Nanobody against a PqqD family protein: an interface read one change at a time

The target is a PqqD family protein, and the stretch shown may be one domain of it. PqqD proteins are small and are best known as peptide chaperones in the making of the cofactor PQQ.

Target sequence: MSKVVDITDKLNFEESPKLVIRGELYTVNDSAEAMLKMMAYFDDQPTAKTVVEVYEILFSEEDRNRINALKLNFQDLTTIIKAAMDLVRGADDDEESPS

The binder is a nanobody, a single antibody domain that reaches its target mostly through three loops, CDR1 to CDR3. Residues are numbered sequentially along each chain as shown.

Starting nanobody: QVQLQQSGGGLVQAGGSLRLSCAASGRTDSINNMGWFRQAPGKEREFVGGIFFIFSTTTYADSVRGRFTISRDDAKATVYLQMNSLKPEDTAVYYCATPRDNGINIKEPTDLIWGQGTQVTVSS

Backbone model:
């Protein structure tokens, strides 16, 4: 017979963080699943492919379509990715710096 | 453009420690990655390790893994190389570098902006 343990009270259930770009909100995927997927890419030096795959993990397809419609250059896109990574890696006390 | 100014270095006994600094100035908000390289006399410049701002991760060459640590002070746009358990074979001129023009690839030296270099000498 398997044991059943309710661990609900031991979990935090925090909302996903968001970025603001020109007054519009974009949700950053900070789930444990997203973090685990990205860790597989961080064992070696990043390439352009790595950046694209992390971008696709960090943002939903709908939000990526809205970001892509801004017609950003590569520097702007990497700035967005850096900001998103800071949110998911626990740099909440640093969130005020780039603004 | 970005300019890199190095400091630190010097002479240390084997087993000792040193910390190198690399301070960036200019358009520092466009820097995606910074790395450390070294060149011993008569040898090619080799990758030591890098910090990748995009992913907030570090990587190291096998020869220094576990002994060297790269860290960052975001407020001062400065990256550090903490070198512990130094060996005579770590003797080299150390360079920091960053890719030009929002580049990501730090391991290939052809498109990097370089610091001026600093000598590290480890005596036995």

The site on the target combines helices with a loop. The helices offer a greasy surface (V51, V54, F74, I81, M85) edged by polar and positively charged residues (Q75, T78, K82, R89). The loop from F42 to T47 adds an acid, D44, and the polar Q45. The structures and the binding outcomes below are all computed; nothing here has been measured. Each round is compared with the reference, meaning the best design so far.

1. The first round makes three CDR2 mutations: F53I, I54P and F55W. In the reference, the binder's F53 only grazes K82, I54 packs against T78, I81 and K82, and F55 sits among F42, P46, T50, V51 and V54, with its backbone hydrogen-bonded to R89. The F53I, I54P, F55W mutation is predicted to compromise affinity for the target, so the reference stays. The model gives no reliable pose for the variant, so its new contacts can't be read. One plausible factor is size, since tryptophan is bulkier than the phenylalanine it replaces.

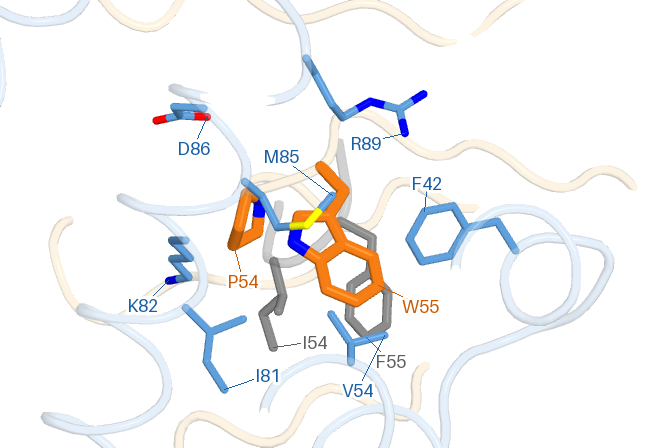
F55W and I54P laid onto the earlier pose, near F42, V54, I81, K82, M85, D86 and R89; old side chains are gray, new ones orange and target residues blue. These views use one predicted model apiece and draw its polar contacts as dashes; a bond that most other predictions lack is treated as absent in the text.

2. This round combines N32P in CDR1, S56Y in CDR2 and I106V in CDR3. Before the change, N32 hydrogen-bonds to K82, S56 lightly brushes D86 and R89, and I106 packs against Q45. So here's the deal with the N32P, S56Y, I106V variant: it is predicted to bind the target worse, and the reference is kept. Its pose is too uncertain to interpret. Proline's side chain cannot hydrogen-bond as asparagine's can, which may contribute, but the three changes can't be separated.

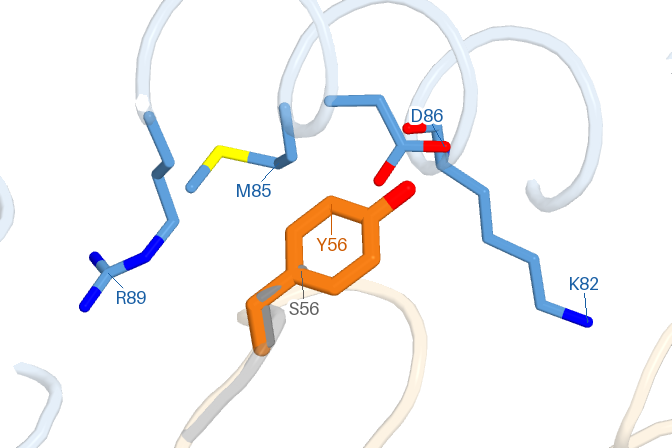
S56Y laid onto the earlier pose, with K82, M85, D86 and R89 of the target.

3. Here S56N in CDR2 is paired with I104A in CDR3. S56 makes only light contact with D86 and R89, while I104 packs against P46, V51 and F74. Our calculations indicate that S56N, I104A disfavors complex formation with the target, and the reference is unchanged. Again no trustworthy pose emerges. Alanine is much smaller than isoleucine and probably fills the greasy patch less well, though S56N may also play a part.

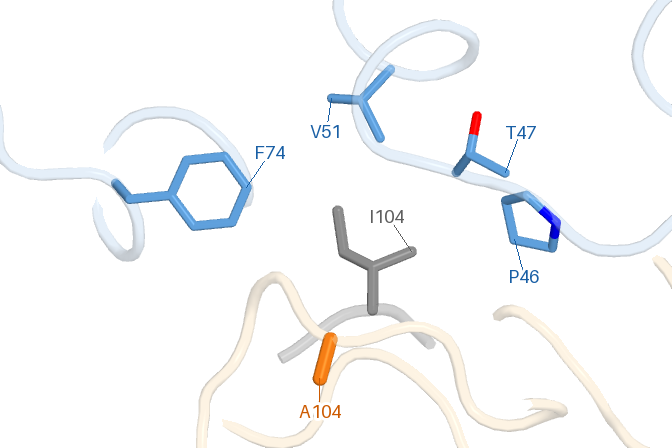
I104A laid onto the earlier pose, with P46, T47, V51 and F74 of the target.

4. The pair is now N32D in CDR1 and F53V in CDR2. Both old residues are near K82: N32 hydrogen-bonds to it and F53 just reaches it. Predicted binding with N32D, F53V worsens, so the reference holds its place. On charge alone, an aspartate near a lysine looks attractive, which makes this a useful caution. The modelled pose is not dependable, and the contacts do not explain the result.

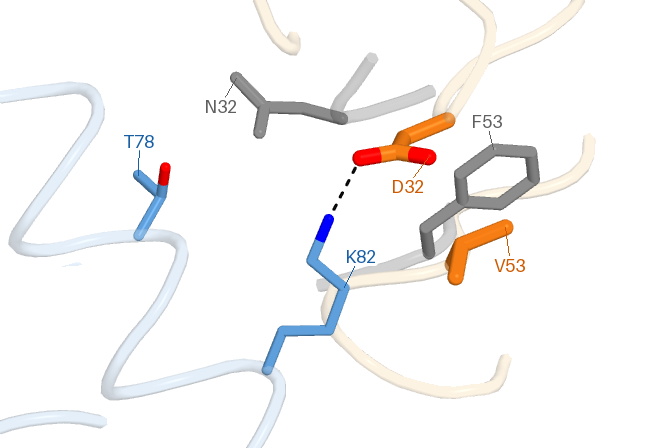
N32D and F53V, with T78 and K82 of the target.

5. A single mutation, N102L, changes CDR3. N102 both packs against Q75 and hydrogen-bonds to it. The N102L mutation is predicted to compromise affinity for the target, and the reference remains. The new pose can't be trusted in detail, but leucine's side chain cannot hydrogen-bond, so losing the polar link to Q75 is a likely cause.

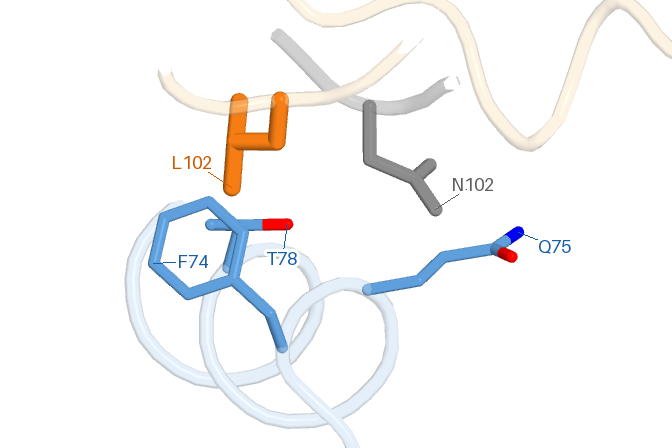
N102L laid onto the earlier pose, with F74, Q75 and T78 of the target.

6. Another single mutation, F52N, falls in CDR2. F52 lies against Q45 and P46 of the target loop. So here's the deal with the F52N variant: it is predicted to bind the target better, and it becomes the new reference. N52 still packs against P46. Elsewhere on the binder, N33 and T59 now hydrogen-bond to Q45, and the backbone of D29 does so to Q75. Perhaps the smaller, polar side chain leaves its neighbors freer to reach these polar groups.

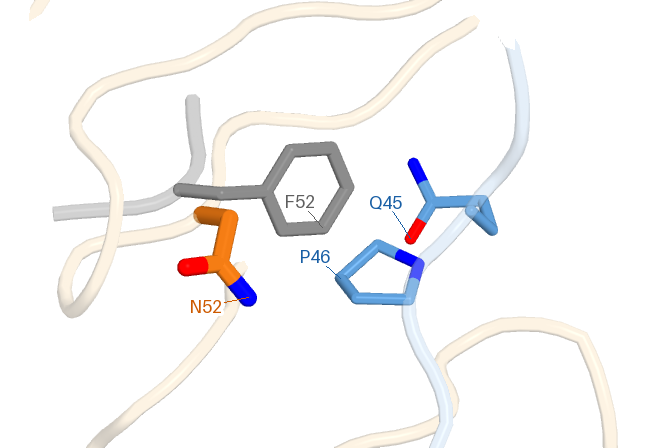
F52N, with Q45 and P46 of the target.

7. Three mutations come together: N32E in CDR1, G50S in CDR2 and K107Q in CDR3. In the new reference, N32 only skims F74 and T78, G50 is just within reach of Q45, and K107 packs against Q45. Our calculations indicate that N32E, G50S, K107Q disfavors complex formation with the target, so the reference stays. Yet E32 gains a hydrogen bond to T78 and a salt bridge with K82, S50 hydrogen-bonds to Q45, and Q107 keeps its packing. Against that, T59 loses its contacts with D44 and Q45, and I106 loses Q45. The new polar links may not repay those losses.

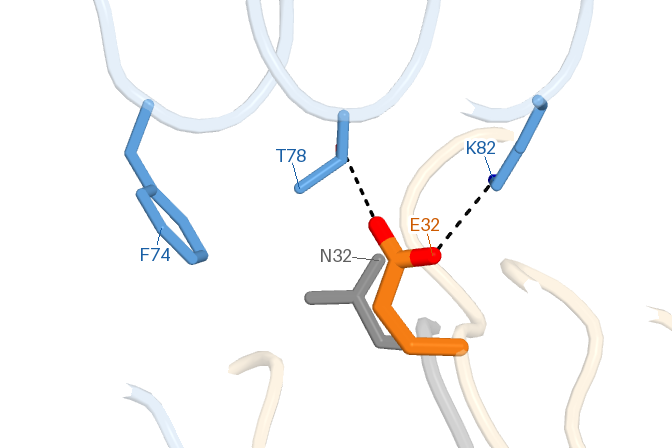
N32E, with F74, T78 and K82 of the target.

8. F55S in CDR2 is joined by I106L in CDR3. F55 now touches F42, P46, T50, V51, V54, I81 and M85, the widest contact in the interface, and I106 packs against Q45. Predicted binding with F55S, I106L worsens by a large margin, and the reference is retained. No pose is reliable enough to describe. Serine is small and polar, so it probably leaves the greasy pocket poorly filled, although I106L may add to the damage.

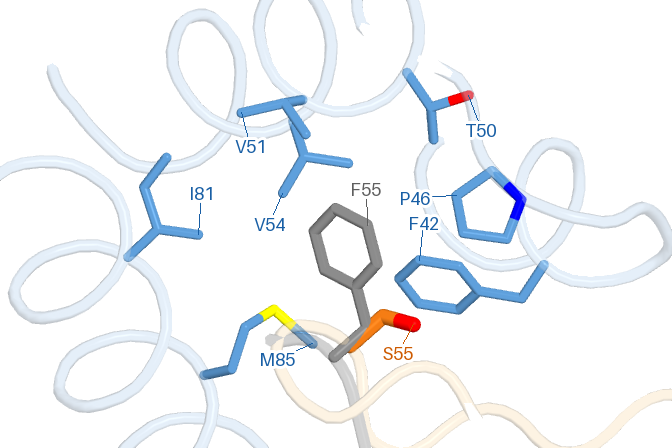
F55S laid onto the earlier pose, with F42, P46, T50, V51, V54, I81 and M85 of the target.

9. This round trims one residue in each loop: N33A, T57V and I104V. N33 hydrogen-bonds to Q45, T57 packs against F42, and I104 covers P46, T47, A48, V51 and F74. The N33A, T57V, I104V mutation is predicted to boost affinity for the target, and it becomes the reference. A33 has no steady contact, but the backbone of G50 now hydrogen-bonds to Q45. V57 stays on F42, V104 keeps all its partners except A48, and N105 gains T47. The replacement link to Q45 may offset the lost one; which mutation helps most is unknown.

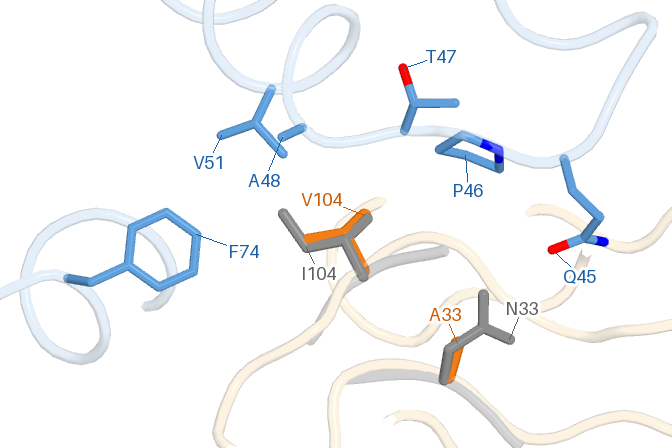
I104V and N33A, with Q45, P46, T47, A48, V51 and F74 of the target.

10. S30R in CDR1 is tried with N102F in CDR3. S30 makes slight contact with Q75, and N102 now packs against F74. So here's the deal with the S30R, N102F variant: it is predicted to bind the target worse, leaving the reference as it was. R30 finds no steady partner, while F102 packs against both F74 and Q75. That is more contact at position 102, not less, so the contacts don't account for the outcome.

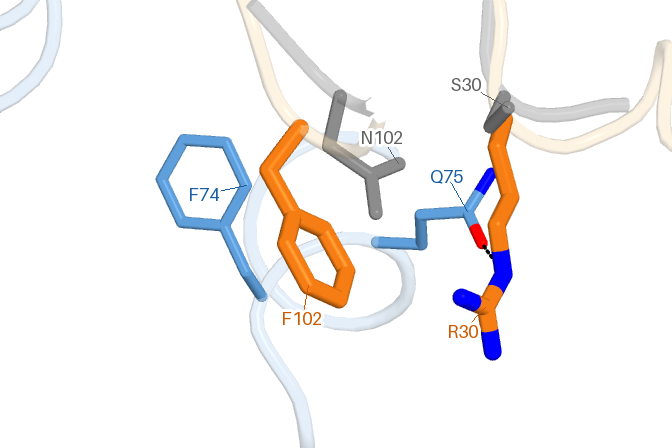
N102F and S30R, with F74 and Q75 of the target.

11. The mutations are N32Q in CDR1 and I54L in CDR2. N32 lightly touches F74 and T78, and I54 packs against T78 and I81. Our calculations indicate that N32Q, I54L disfavors complex formation with the target, and the reference stands. Q32 hydrogen-bonds to T78, and L54 reaches V51, T78, I81 and K82. However, V104 loses P46 and F74, so local gains may come at the expense of CDR3 packing.

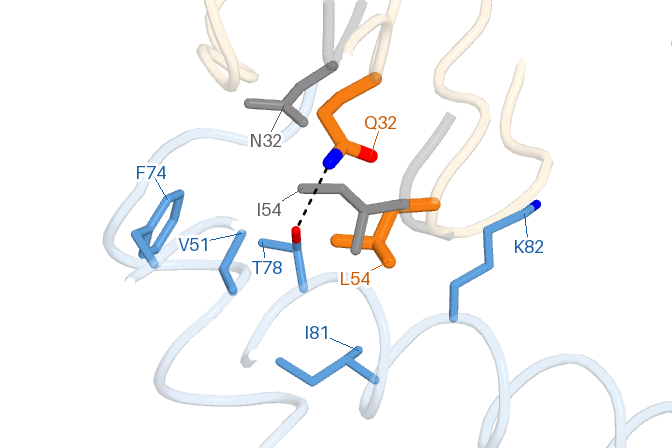
I54L and N32Q, with V51, F74, T78, I81 and K82 of the target.

12. N32L in CDR1 joins G50H and S56E in CDR2. N32 has its light touch on F74 and T78, the backbone of G50 hydrogen-bonds to Q45, and S56 barely meets R89. Predicted binding with N32L, G50H, S56E worsens greatly, so the reference is not replaced. The pose is unclear. Histidine is far larger than glycine and may crowd the spot facing Q45, but no single mutation can be blamed.

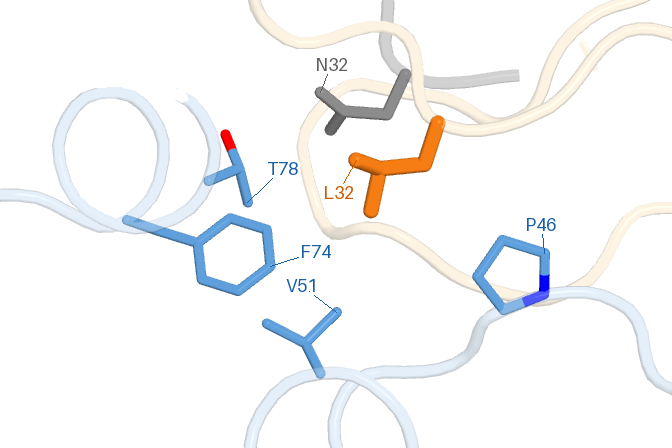
N32L, with P46, V51, F74 and T78 of the target.

13. S56G in CDR2 is combined with I106L in CDR3. S56 is at the edge of R89, and I106 packs against Q45. The S56G, I106L mutation is predicted to compromise affinity for the target, and the reference remains in place. Both new residues keep the old contacts. The differences lie elsewhere: G50 loses its backbone bond to Q45, and V104 gives up P46 and F74 while gaining A48. Those losses probably matter, though their origin is unclear.

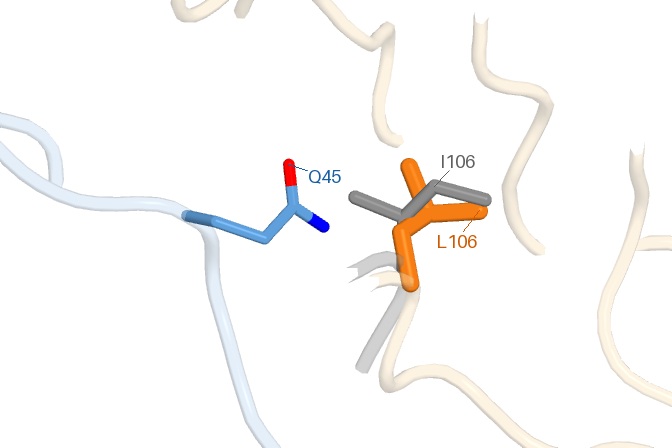
I106L, with Q45 of the target.

14. T59V stands alone in CDR2. T59 packs against D44 and hydrogen-bonds to Q45. So here's the deal with the T59V variant: it is predicted to bind the target worse, and the reference is kept. V59 still packs against D44 and Q45, but the hydrogen bond is gone. Valine is close to threonine in size and lacks its hydroxyl, so the missing polar link is the likely reason.

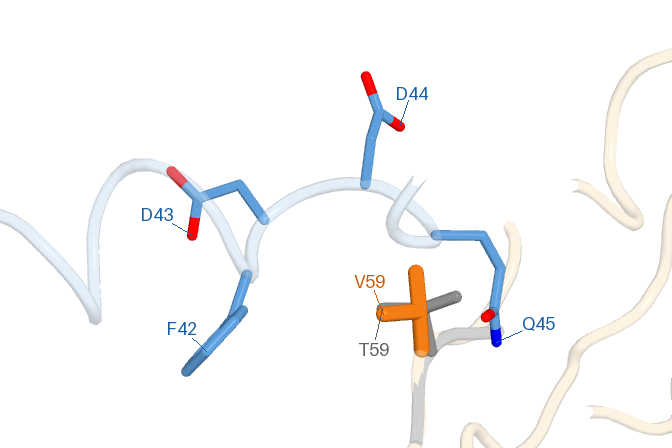
T59V, with F42, D43, D44 and Q45 of the target.

15. I54L is now tested by itself in CDR2, where I54 packs against T78 and I81. Our calculations indicate that I54L disfavors complex formation with the target, so the reference is unchanged. L54 holds T78 but loses I81. D29's backbone bond to Q75 also goes, as do N102's contact with F74 and V104's with P46. Leucine has the same number of atoms as isoleucine but a different shape, which may fit less well here.

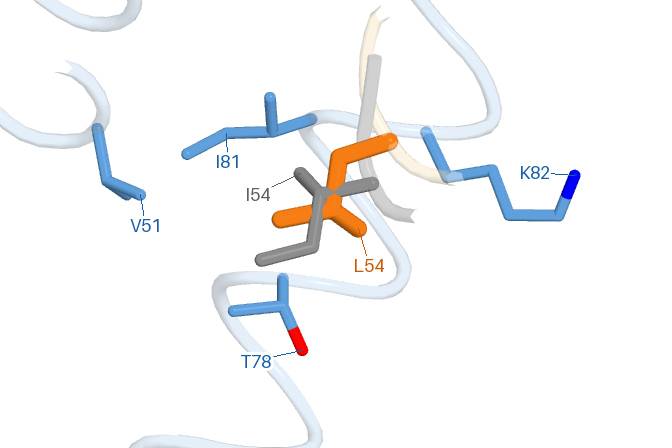
I54L, with V51, T78, I81 and K82 of the target.

16. S56D in CDR2 is paired with P99V in CDR3. S56 scarcely touches R89, and P99 has no steady contact with the target. Predicted binding with S56D, P99V improves, and this variant becomes the reference. Contacts at both positions are essentially unchanged; the one recorded gain is V57 packing against P46. An acid near R89 could help through charge, but the contacts do not settle it, nor do they separate the two mutations.

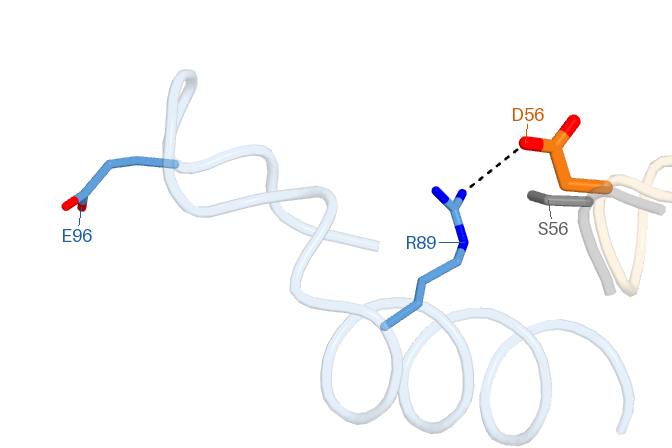
S56D, with R89 and E96 of the target.

17. P109I alters CDR3 at a residue with no steady contact with the target. The P109I mutation is predicted to spare affinity for the target, leaving it about the same, so the reference is not replaced. I109 has no steady contact either, which fits a position away from the interface.

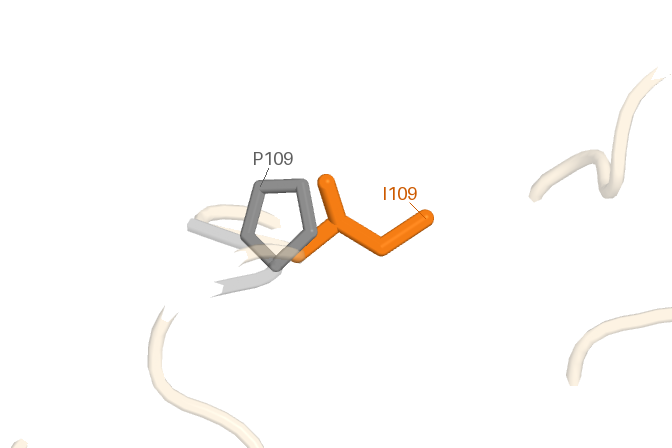
P109I, with no target residue close enough to be drawn.

The overall best is therefore the round 16 design, which carries F52N, N33A, T57V, I104V, S56D and P99V. It is predicted to bind far better than the starting nanobody, and its modelled interface is held with moderate confidence.

Final nanobody: QVQLQQSGGGLVQAGGSLRLSCAASGRTDSINAMGWFRQAPGKEREFVGGINFIFDVTTYADSVRGRFTISRDDAKATVYLQMNSLKPEDTAVYYCATVRDNGVNIKEPTDLIWGQGTQVTVSS

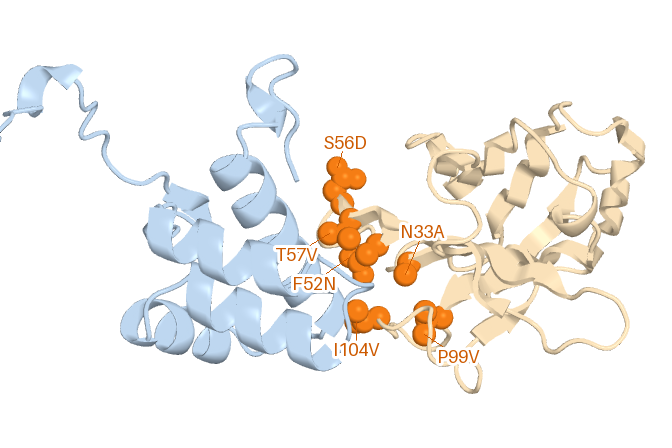
The whole final complex, with the target pale blue, the binder pale orange and the side chains that differ from the start shown as orange spheres.

What does this target want from a binder? The predictions favor a large aromatic at position 55 to fill the pocket formed by F42, P46, V51, V54, I81 and M85. Serine and tryptophan there both belong to losing rounds, though always with other mutations. Position 54 favors isoleucine, since leucine loses even alone. Position 104 appears to want a mid-sized branched side chain: valine arrives in a winning group, alanine in a losing one.

Around Q45, the predictions favor polar partners. T59 should keep its hydroxyl, and N52 is preferred to phenylalanine; single mutations support both. G50 is best left alone, as serine and histidine both appear in losing combinations. At position 102, asparagine is favored over leucine, and phenylalanine did no better in company. K107 is worth keeping for its modelled salt bridge with D44.

Be wary of reasoning from charge alone. Acids at position 32 look suited to K82, yet both appear in losing rounds, and no replacement tried there came out ahead. Aspartate at 56 is favored only as part of a pair. The binder's R72 also lies near K82, so adding more positive charge there looks unwise. Above all, check whether a new contact costs an old one.